Designing a minibinder against a DUF6673 domain-containing protein

The target is a DUF6673 domain-containing protein from Eubacteriales, possibly a single domain of it. The binding site is mostly helical, with a hydrophobic surface bordered by polar and charged side chains.

Target sequence: MSMLKICGQELELDLFDADTMEIYEKSLNKVVERSKESAKHTELSNAEGIRETCGIMKDFFDEVFGDGTAEKLFKGKNNLAICMDAFGIVSSEAGKMKGQVNAITNKYNLNRAQRRQEGKKNKHGKNGAVVTPTGNASGRDNS

Starting design, a minibinder of 91 residues: NKKDLIIMLKEEQRQIKRLLKKAEKLLEDLEEQEEELEEDEEEEDEEDEEEVEEVLFAVRIVKRNVKQMQEALITFLKQFPRFFRTLKKNN

Predicted structure:
């Protein structure tokens, strides 16, 4: 679970929750499709293009974080820099998810290493570890 | 003010490119992680197989997420020629 601080608001995002991830992926696909369509509007003024792009972002935040989120974040304004900065904070969430995945992977690697070490002890125990209760008897040549 | 808008647009463009470079690096790391886990999955005994599948699933979720965000950022970059073309006409 991750808490995002965007435009003075704290937003919760848990992309390991299946329902949240489904909405997030669907909403990102809409951002892609709407941005492709917006790019075709070559006759728009810059103000119209900015308004259109901000609208795409506002809808994304309302879909992912709930109705009214865009109004709290952007206060009804169509400021390209503010909208893109907010989206940029969401885009950085992948780094936090990587950290969570790294923790899961490290646990797996430690468990695997422990099982391999336990296998070595079982093999040595079967072969005669009974006679050497100390740690270095194998280094002694038994002639 | 055209000069202020040009400066803002260039700064946003640089920010998007920076995020894309971070996404590219993240994908490279995730792909390497995925490959290592896939090799482990083929060689693990039954006790480890379920655990590696859970880890691999998490890696793939994040990888898919980064790819989707990367596509969104690339698509935003494609809007910038329109903004700059309009500004070059304003003399």
């Amino acid at each position: 679970m991750s808490m995002l601080k965007i435009c003075g608001q704290e937003l919760e995002l848990d992309l390991f929750d299946a329902d949240t991830m489904e909405i997030y992926e669907k909403s990102l696909n809409k951002v892609v499709e709407r941005s492709k369509e917006s790019a075709k509007h070559t006759e728009l003024s810059n103000a119209e293009g900015i308004r259109e792009t901000c609208g795409i972002m506002k809808d994304f935040f309302d879909e992912v974080f709930g109705d009214g989120t865009a109004e709290k974040l952007f206060k009804g304004k169509n400021n390209l820099a503010i909208c893109m900065d907010a989206f940029g904070i969401v885009s950085s969430e992948a780094g936090k998810m990587k950290g969570q995945v790294n923790a899961i992977t490290n646990k797996y690697n430690l468990n695997r290493a422990q099982r391999r070490q336990e296998g070595k002890k079982n093999k040595h125990g079967k072969n005669g570890a009974v006679v050497t209760p100390t740690g270095n008897a194998s280094g002694r040549d038994n002639s | 003010n055209k000069k202020d808008l040009i400066i803002m647009l260039k700064e946003e463009q640089r920010q998007i490119k920076r995020l894309l470079k971070k996404a590219e690096k993240l994908l490279e790391d995730l792909e390497e992680q995925e490959e290592e886990l896939e090799e482990d999955e083929e060689e693990e005994d039954e006790e480890d197989e379920e655990e590696v599948e859970e880890v691999l699933f998490a890696v793939r979720i994040v990888k898919r997420n980064v790819k989707q965000m990367q596509e969104a950022l690339i698509t935003f970059l494609k809007q910038f020629p329109r903004f700059f073309r309009t500004l070059k006409k304003n003399n």

All structures and binding effects here are computed predictions, and none has been measured. Each trial alters the best design so far, called the reference, and its replacements carry forward only if it outranks that design. Replacement positions always belong to the binder.

1. The replacements are Q to I at position 33, I to V at 61 and F to L at 83. Binder Q33 hydrogen-bonds to target K98, N102 and T105, binder I61 makes only light contact, and binder F83 rests against target N46, G49, I50 and L80. Relative to the starting design, would they be expected to raise or lower binding? Lower it greatly, most likely. All three new residues only graze the target. Lost hydrogen bonds or lost aromatic packing could be responsible.

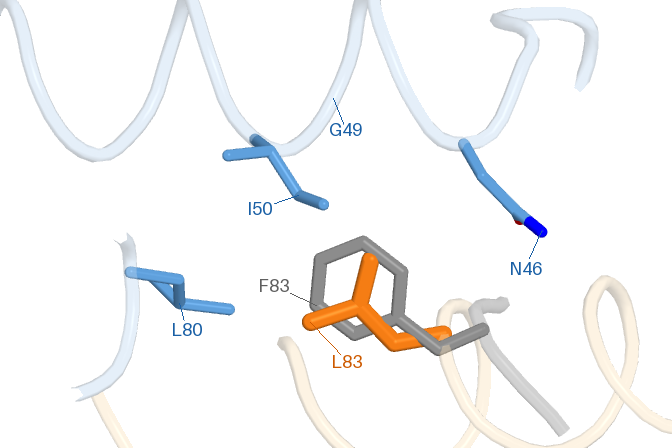
F to L at position 83, with the old side chain gray, the new one orange and target N46, G49, I50 and L80 blue. The close-ups each come from a single predicted structure, whose polar contacts are dashed; a bond that most other predictions lack is treated as absent in the text.

2. Binder E12 touches target A81 and lies near the like charge of target D85. Does E to D at position 12 improve predicted binding? No, it makes it worse. Binder D12 keeps the A81 contact and avoids D85, but binder L5, M8 and F83 lose packing, which may outweigh any relief of repulsion.

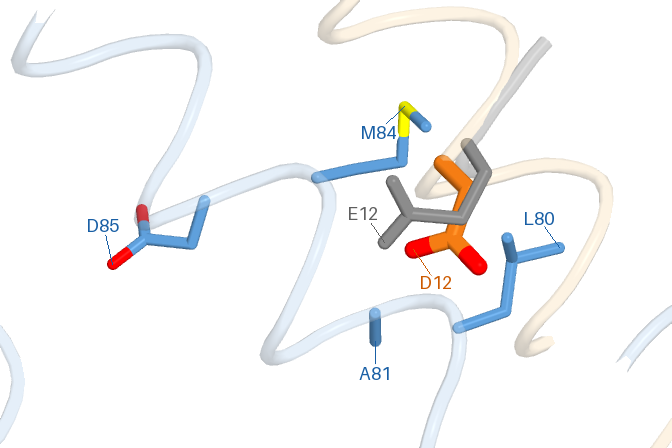
E to D at position 12, beside target A81 and D85.

3. Binder N65, in the second helix, brushes target L15, M21, Y24 and M97. Briefly: N to A at position 65 and predicted binding? Improves it, and this becomes the reference. Binder A65 nestles against target M21 and Y24, with a backbone hydrogen bond to Y24, while binder I61 and V62 gain contact with target F16. A small nonpolar side chain probably lets the helix settle onto this hydrophobic patch better than an amide does.

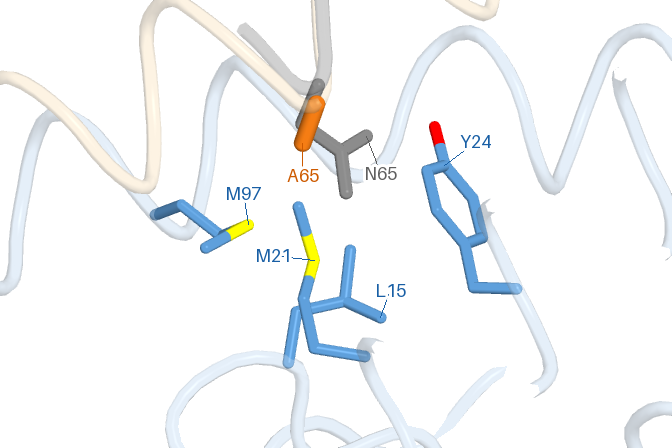
N to A at position 65, among target L15, M21, Y24 and M97.

4. Binder M8 lies against target L80 and A81, binder A65 against target M21 and Y24, and binder Q68 against target E25. Rate M to P at position 8, A to S at 65 and Q to E at 68: helps, hurts, or neutral? Hurts badly, by prediction. Binder P8 has no lasting contact, S65 only skims its patch, and E68 brings a negative charge beside target E25. Proline in a helix, added polarity and repulsion could each contribute.

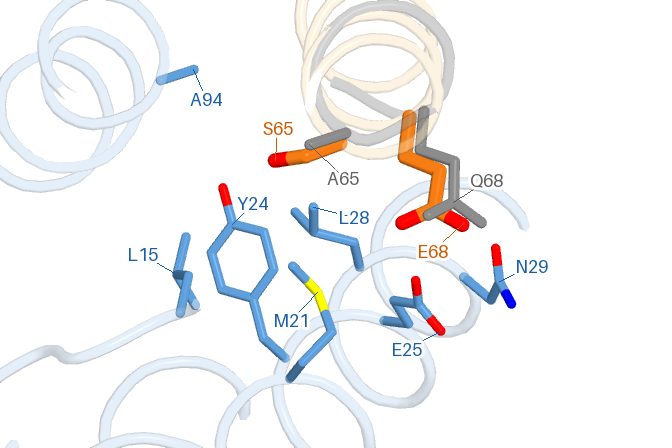
Q to E at position 68 and A to S at 65, near target M21, Y24 and E25.

5. This trial makes D to S at position 29, A to V at 72 and R to Y at 82. In that order, the old residues graze target K98, skim target L28, V31, V32 and F87, and rest on target T42. Would binding be expected to rise or fall? Fall, most likely. Binder S29 and Y82 keep similar contacts, and V72 packs more fully, but its helix neighbors L73, T75 and F76 each lose a partner. The branched valine may displace them, though its effect is not isolated.

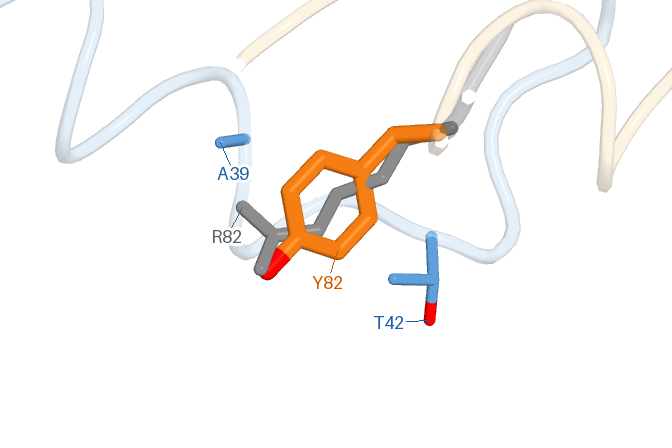
R to Y at position 82, beside target A39 and T42.

6. Binder M69 sits among target L28, F87, V90 and S91. Does M to F at position 69 improve modelled binding? No, it weakens it. The ring meets the same residues, but binder A65 loses its packing against target M21. Flexible methionine probably fits this space better than a rigid ring.

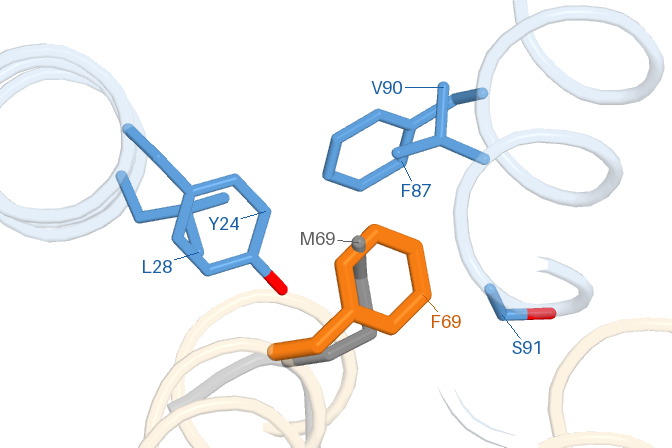
M to F at position 69, among target L28, F87, V90 and S91.

7. Binder E12 lies by target A81 and D85, binder A23 has no stable partner, and binder T86 touches target S45 and N46. Briefly: E to F at position 12, A to F at 23, T to N at 86, and predicted binding? They improve it, and all three enter the reference. Binder F12 covers target M84, binder F23 lies over target G95, and binder N86 hydrogen-bonds to target N46 and the L44 backbone. Added nonpolar contact, less repulsion and new hydrogen bonds are all plausible contributors.

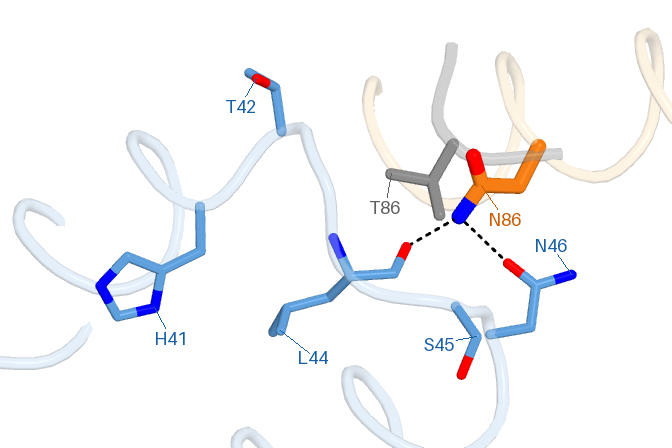
T to N at position 86, near target L44, S45 and N46.

8. Binder D40 bonds with target Y108 and R112, binder Q68 hydrogen-bonds to target N29, and binder F76 presses on target T53, M57 and M84. Rate D to L at position 40, Q to P at 68 and F to L at 76: helps, hurts, or neutral? Neutral, by prediction, so the reference stands. Those polar bonds vanish, but binder P68 still touches target L28, and binder L76 meets target V31, M57 and F87. Rearranged packing may offset the losses.

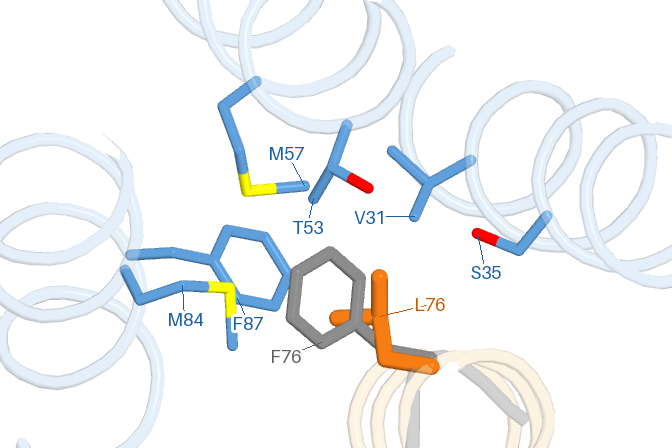
F to L at position 76, among target V31, T53, M57, M84 and F87.

9. D to L at position 40 and Q to P at 68 return, now with D to L at 48, where the aspartate forms a salt bridge with target R115. Would these be expected to raise or lower binding? Neither; they would likely leave it about unchanged. Binder L40 reaches target R115, binder L48 grazes target L110, and binder P68 again meets target L28. The removed salt bridges seem dispensable. The contacts do not explain why proline is tolerated within the helix.

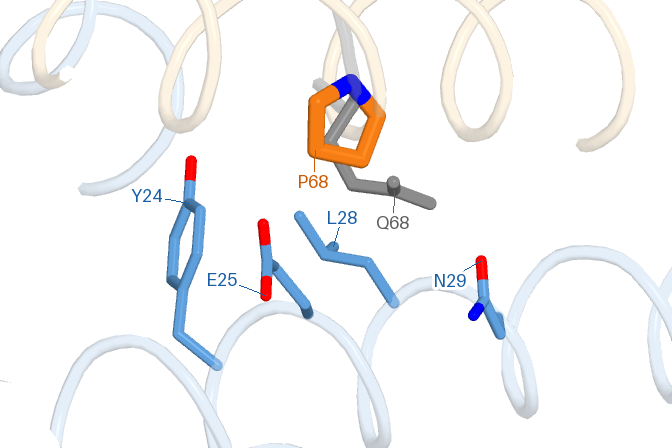
Q to P at position 68, beside target E25, L28 and N29.

10. Binder F23 and F80 cover target G95 and M84 respectively, while binder E51 touches target Y108, hydrogen-bonds to N111 and pairs with R115. Do F to L at position 23, E to R at 51 and F to Y at 80 improve computed binding? No, they make it far worse. Binder R51 retains only target Y108, and binder L23 and Y80 have little or no contact. Reversing a charge beside arginine is a likely cost, as is the reduced nonpolar packing.

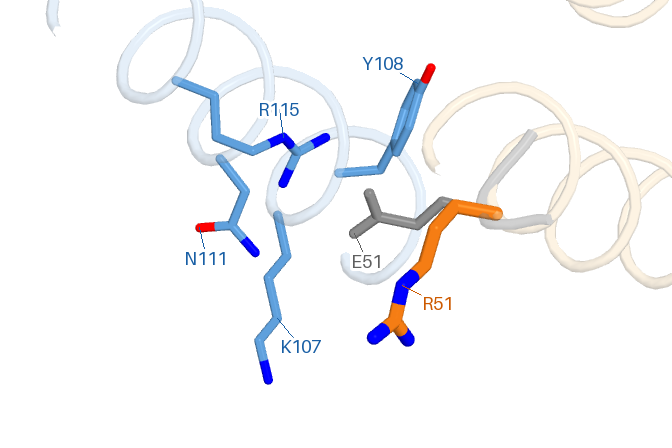
E to R at position 51, near target Y108, N111 and R115.

11. Binder E36 has no regular partner, the binder's loop residue E44 pairs with target R112 and R116, and binder A65 sits against target M21 and Y24. Briefly: E to Q at positions 36 and 44, A to R at 65, and predicted binding? They impair it. Neither glutamine holds a contact, although binder E43 takes over the salt bridges. Binder R65 extends to target M97, while binder Q68 and A72 lose packing against target L28, suggesting that arginine crowds the helix.

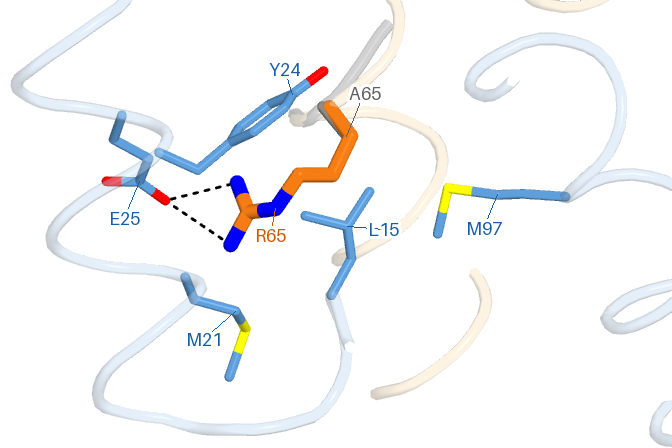
A to R at position 65, among target M21, Y24 and M97.

12. Binder F23 covers target G95, binder E44 pairs with target R112 and R116, and binder R64 with target E25. Rate F to Q at position 23, E to W at 44 and R to Y at 64: helps, hurts, or neutral? Hurts, as modelled. Binder W44 merely brushes target Y108. Binder Q23 hydrogen-bonds to the backbone of target S91, and binder Y64 to target E25, but these bonds apparently fail to repay the lost charge pairs and packing.

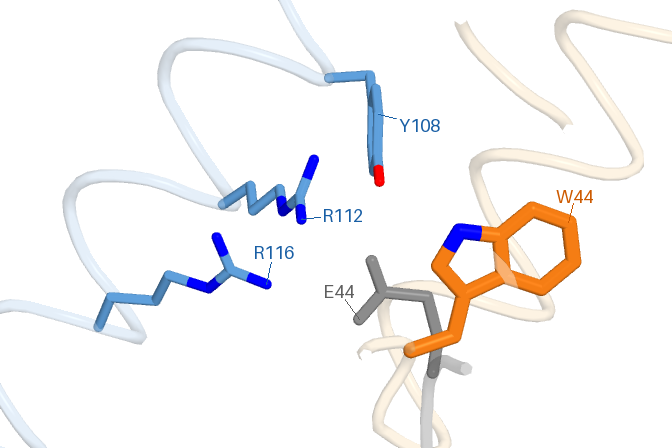
E to W at position 44, near target Y108, R112 and R116.

13. Binder K78 lightly touches target A39. Relative to the reference, would K to S at position 78 be expected to raise or lower binding? Neither; it would likely change little. Serine only skims target S35 and A39, consistent with a peripheral position.

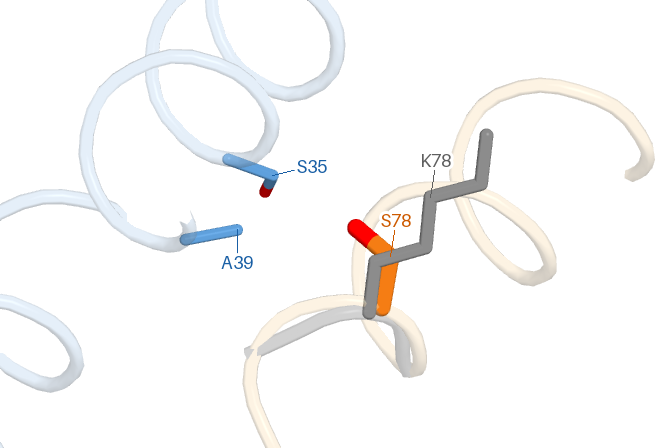
K to S at position 78, beside target S35 and A39.

14. Binder Q68 contacts target E25, L28 and N29, while binder F76 and F80 share target M84. Do Q to D at position 68, F to W at 76 and F to Y at 80 improve predicted binding? No, they worsen it. Both new rings keep M84, but binder M8 and L9 lose it. Binder D68 lacks the hydrogen bond to target N29 and sits near target E25. Repulsion, as suspected in trial 4, or crowding by larger rings could explain this.

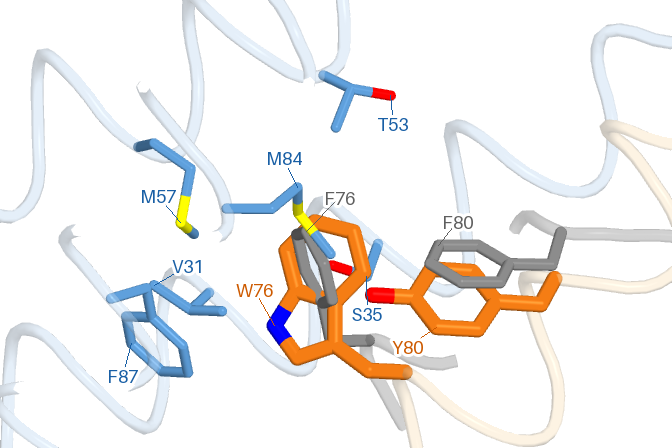
F to W at position 76 and F to Y at 80, near target V31, T53, M57 and M84.

15. Binder E36 makes no lasting contact with the target. Briefly: E to D at position 36 and predicted binding? Essentially no effect. Aspartate finds no partner either, so side-chain length probably matters little here.

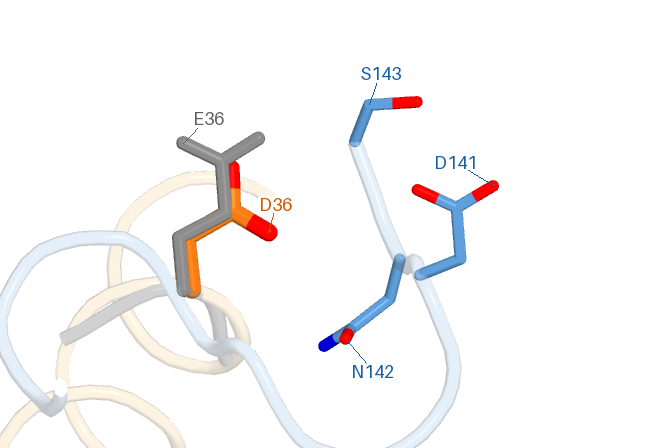
E to D at position 36, with target D141, N142 and S143.

16. Binder I61 leans on target F16. Rate I to V at position 61: helps, hurts, or neutral? Neutral, by prediction. Valine still reaches the ring, so the smaller hydrophobic side chain seems sufficient.

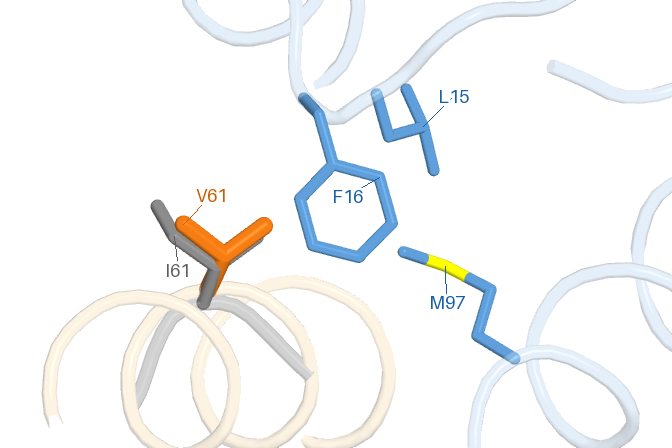
I to V at position 61, beside target L15, F16 and M97.

17. Binder Q33 hydrogen-bonds to target T105. Would Q to I at position 33 be expected to raise or lower binding? Neither, most likely. Isoleucine loses the bond and only grazes target V101 and T105. With trial 16, this points to F to L at position 83 as the main cost in trial 1, although the reference has since changed and that replacement is not tested alone.

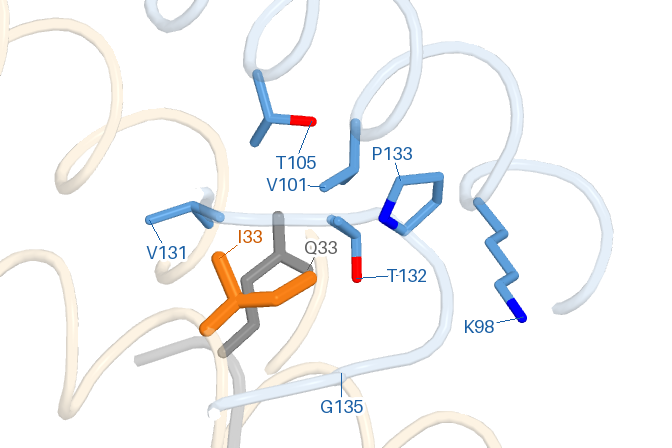
Q to I at position 33, near target K98, V101 and T105.

The best design is the reference from trial 7, which is predicted to bind far better than the start, with a confidently modelled interface. It carries E to F at position 12, A to F at 23, N to A at 65 and T to N at 86.

Final sequence: NKKDLIIMLKEFQRQIKRLLKKFEKLLEDLEEQEEELEEDEEEEDEEDEEEVEEVLFAVRIVKRAVKQMQEALITFLKQFPRFFRNLKKNN

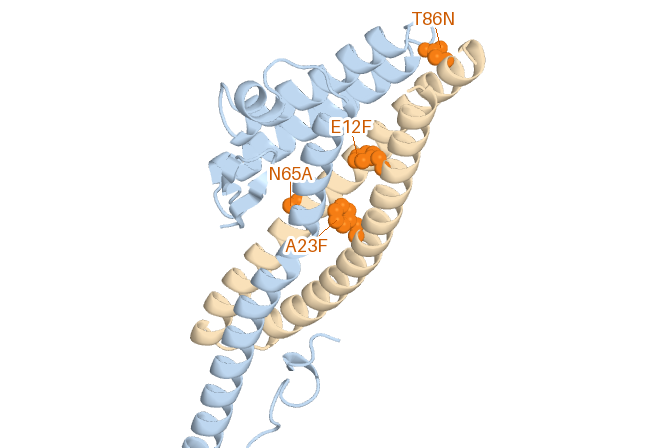
The whole final complex, with the target pale blue, the binder pale orange and side chains that differ from the start as orange spheres.

The predictions favor a closely fitting nonpolar face on the binder's second helix. The clearest evidence supports small alanine at position 65, against target M21 and Y24, and flexible methionine at 69, against target L28, F87 and V90. Combined replacements suggest keeping phenylalanine at 83, by target I50 and L80, while 76 appears to accept phenylalanine or leucine. Phenylalanines at 12 and 23, over target M84 and G95, are favored as a group with a hydrogen-bonding asparagine at 86.

Among the charged positions, the predictions appear to favor glutamate at 51, facing target N111 and R115, whereas the acids at 40 and 48 look replaceable. Positions 33, 36, 61 and 78 tolerate the replacements tried. The predictions disfavor aspartate at 12 and phenylalanine at 69 and, less certainly, polar or bulky residues at 65, an acid at 68 beside target E25, tyrosine at 80 and proline at 8.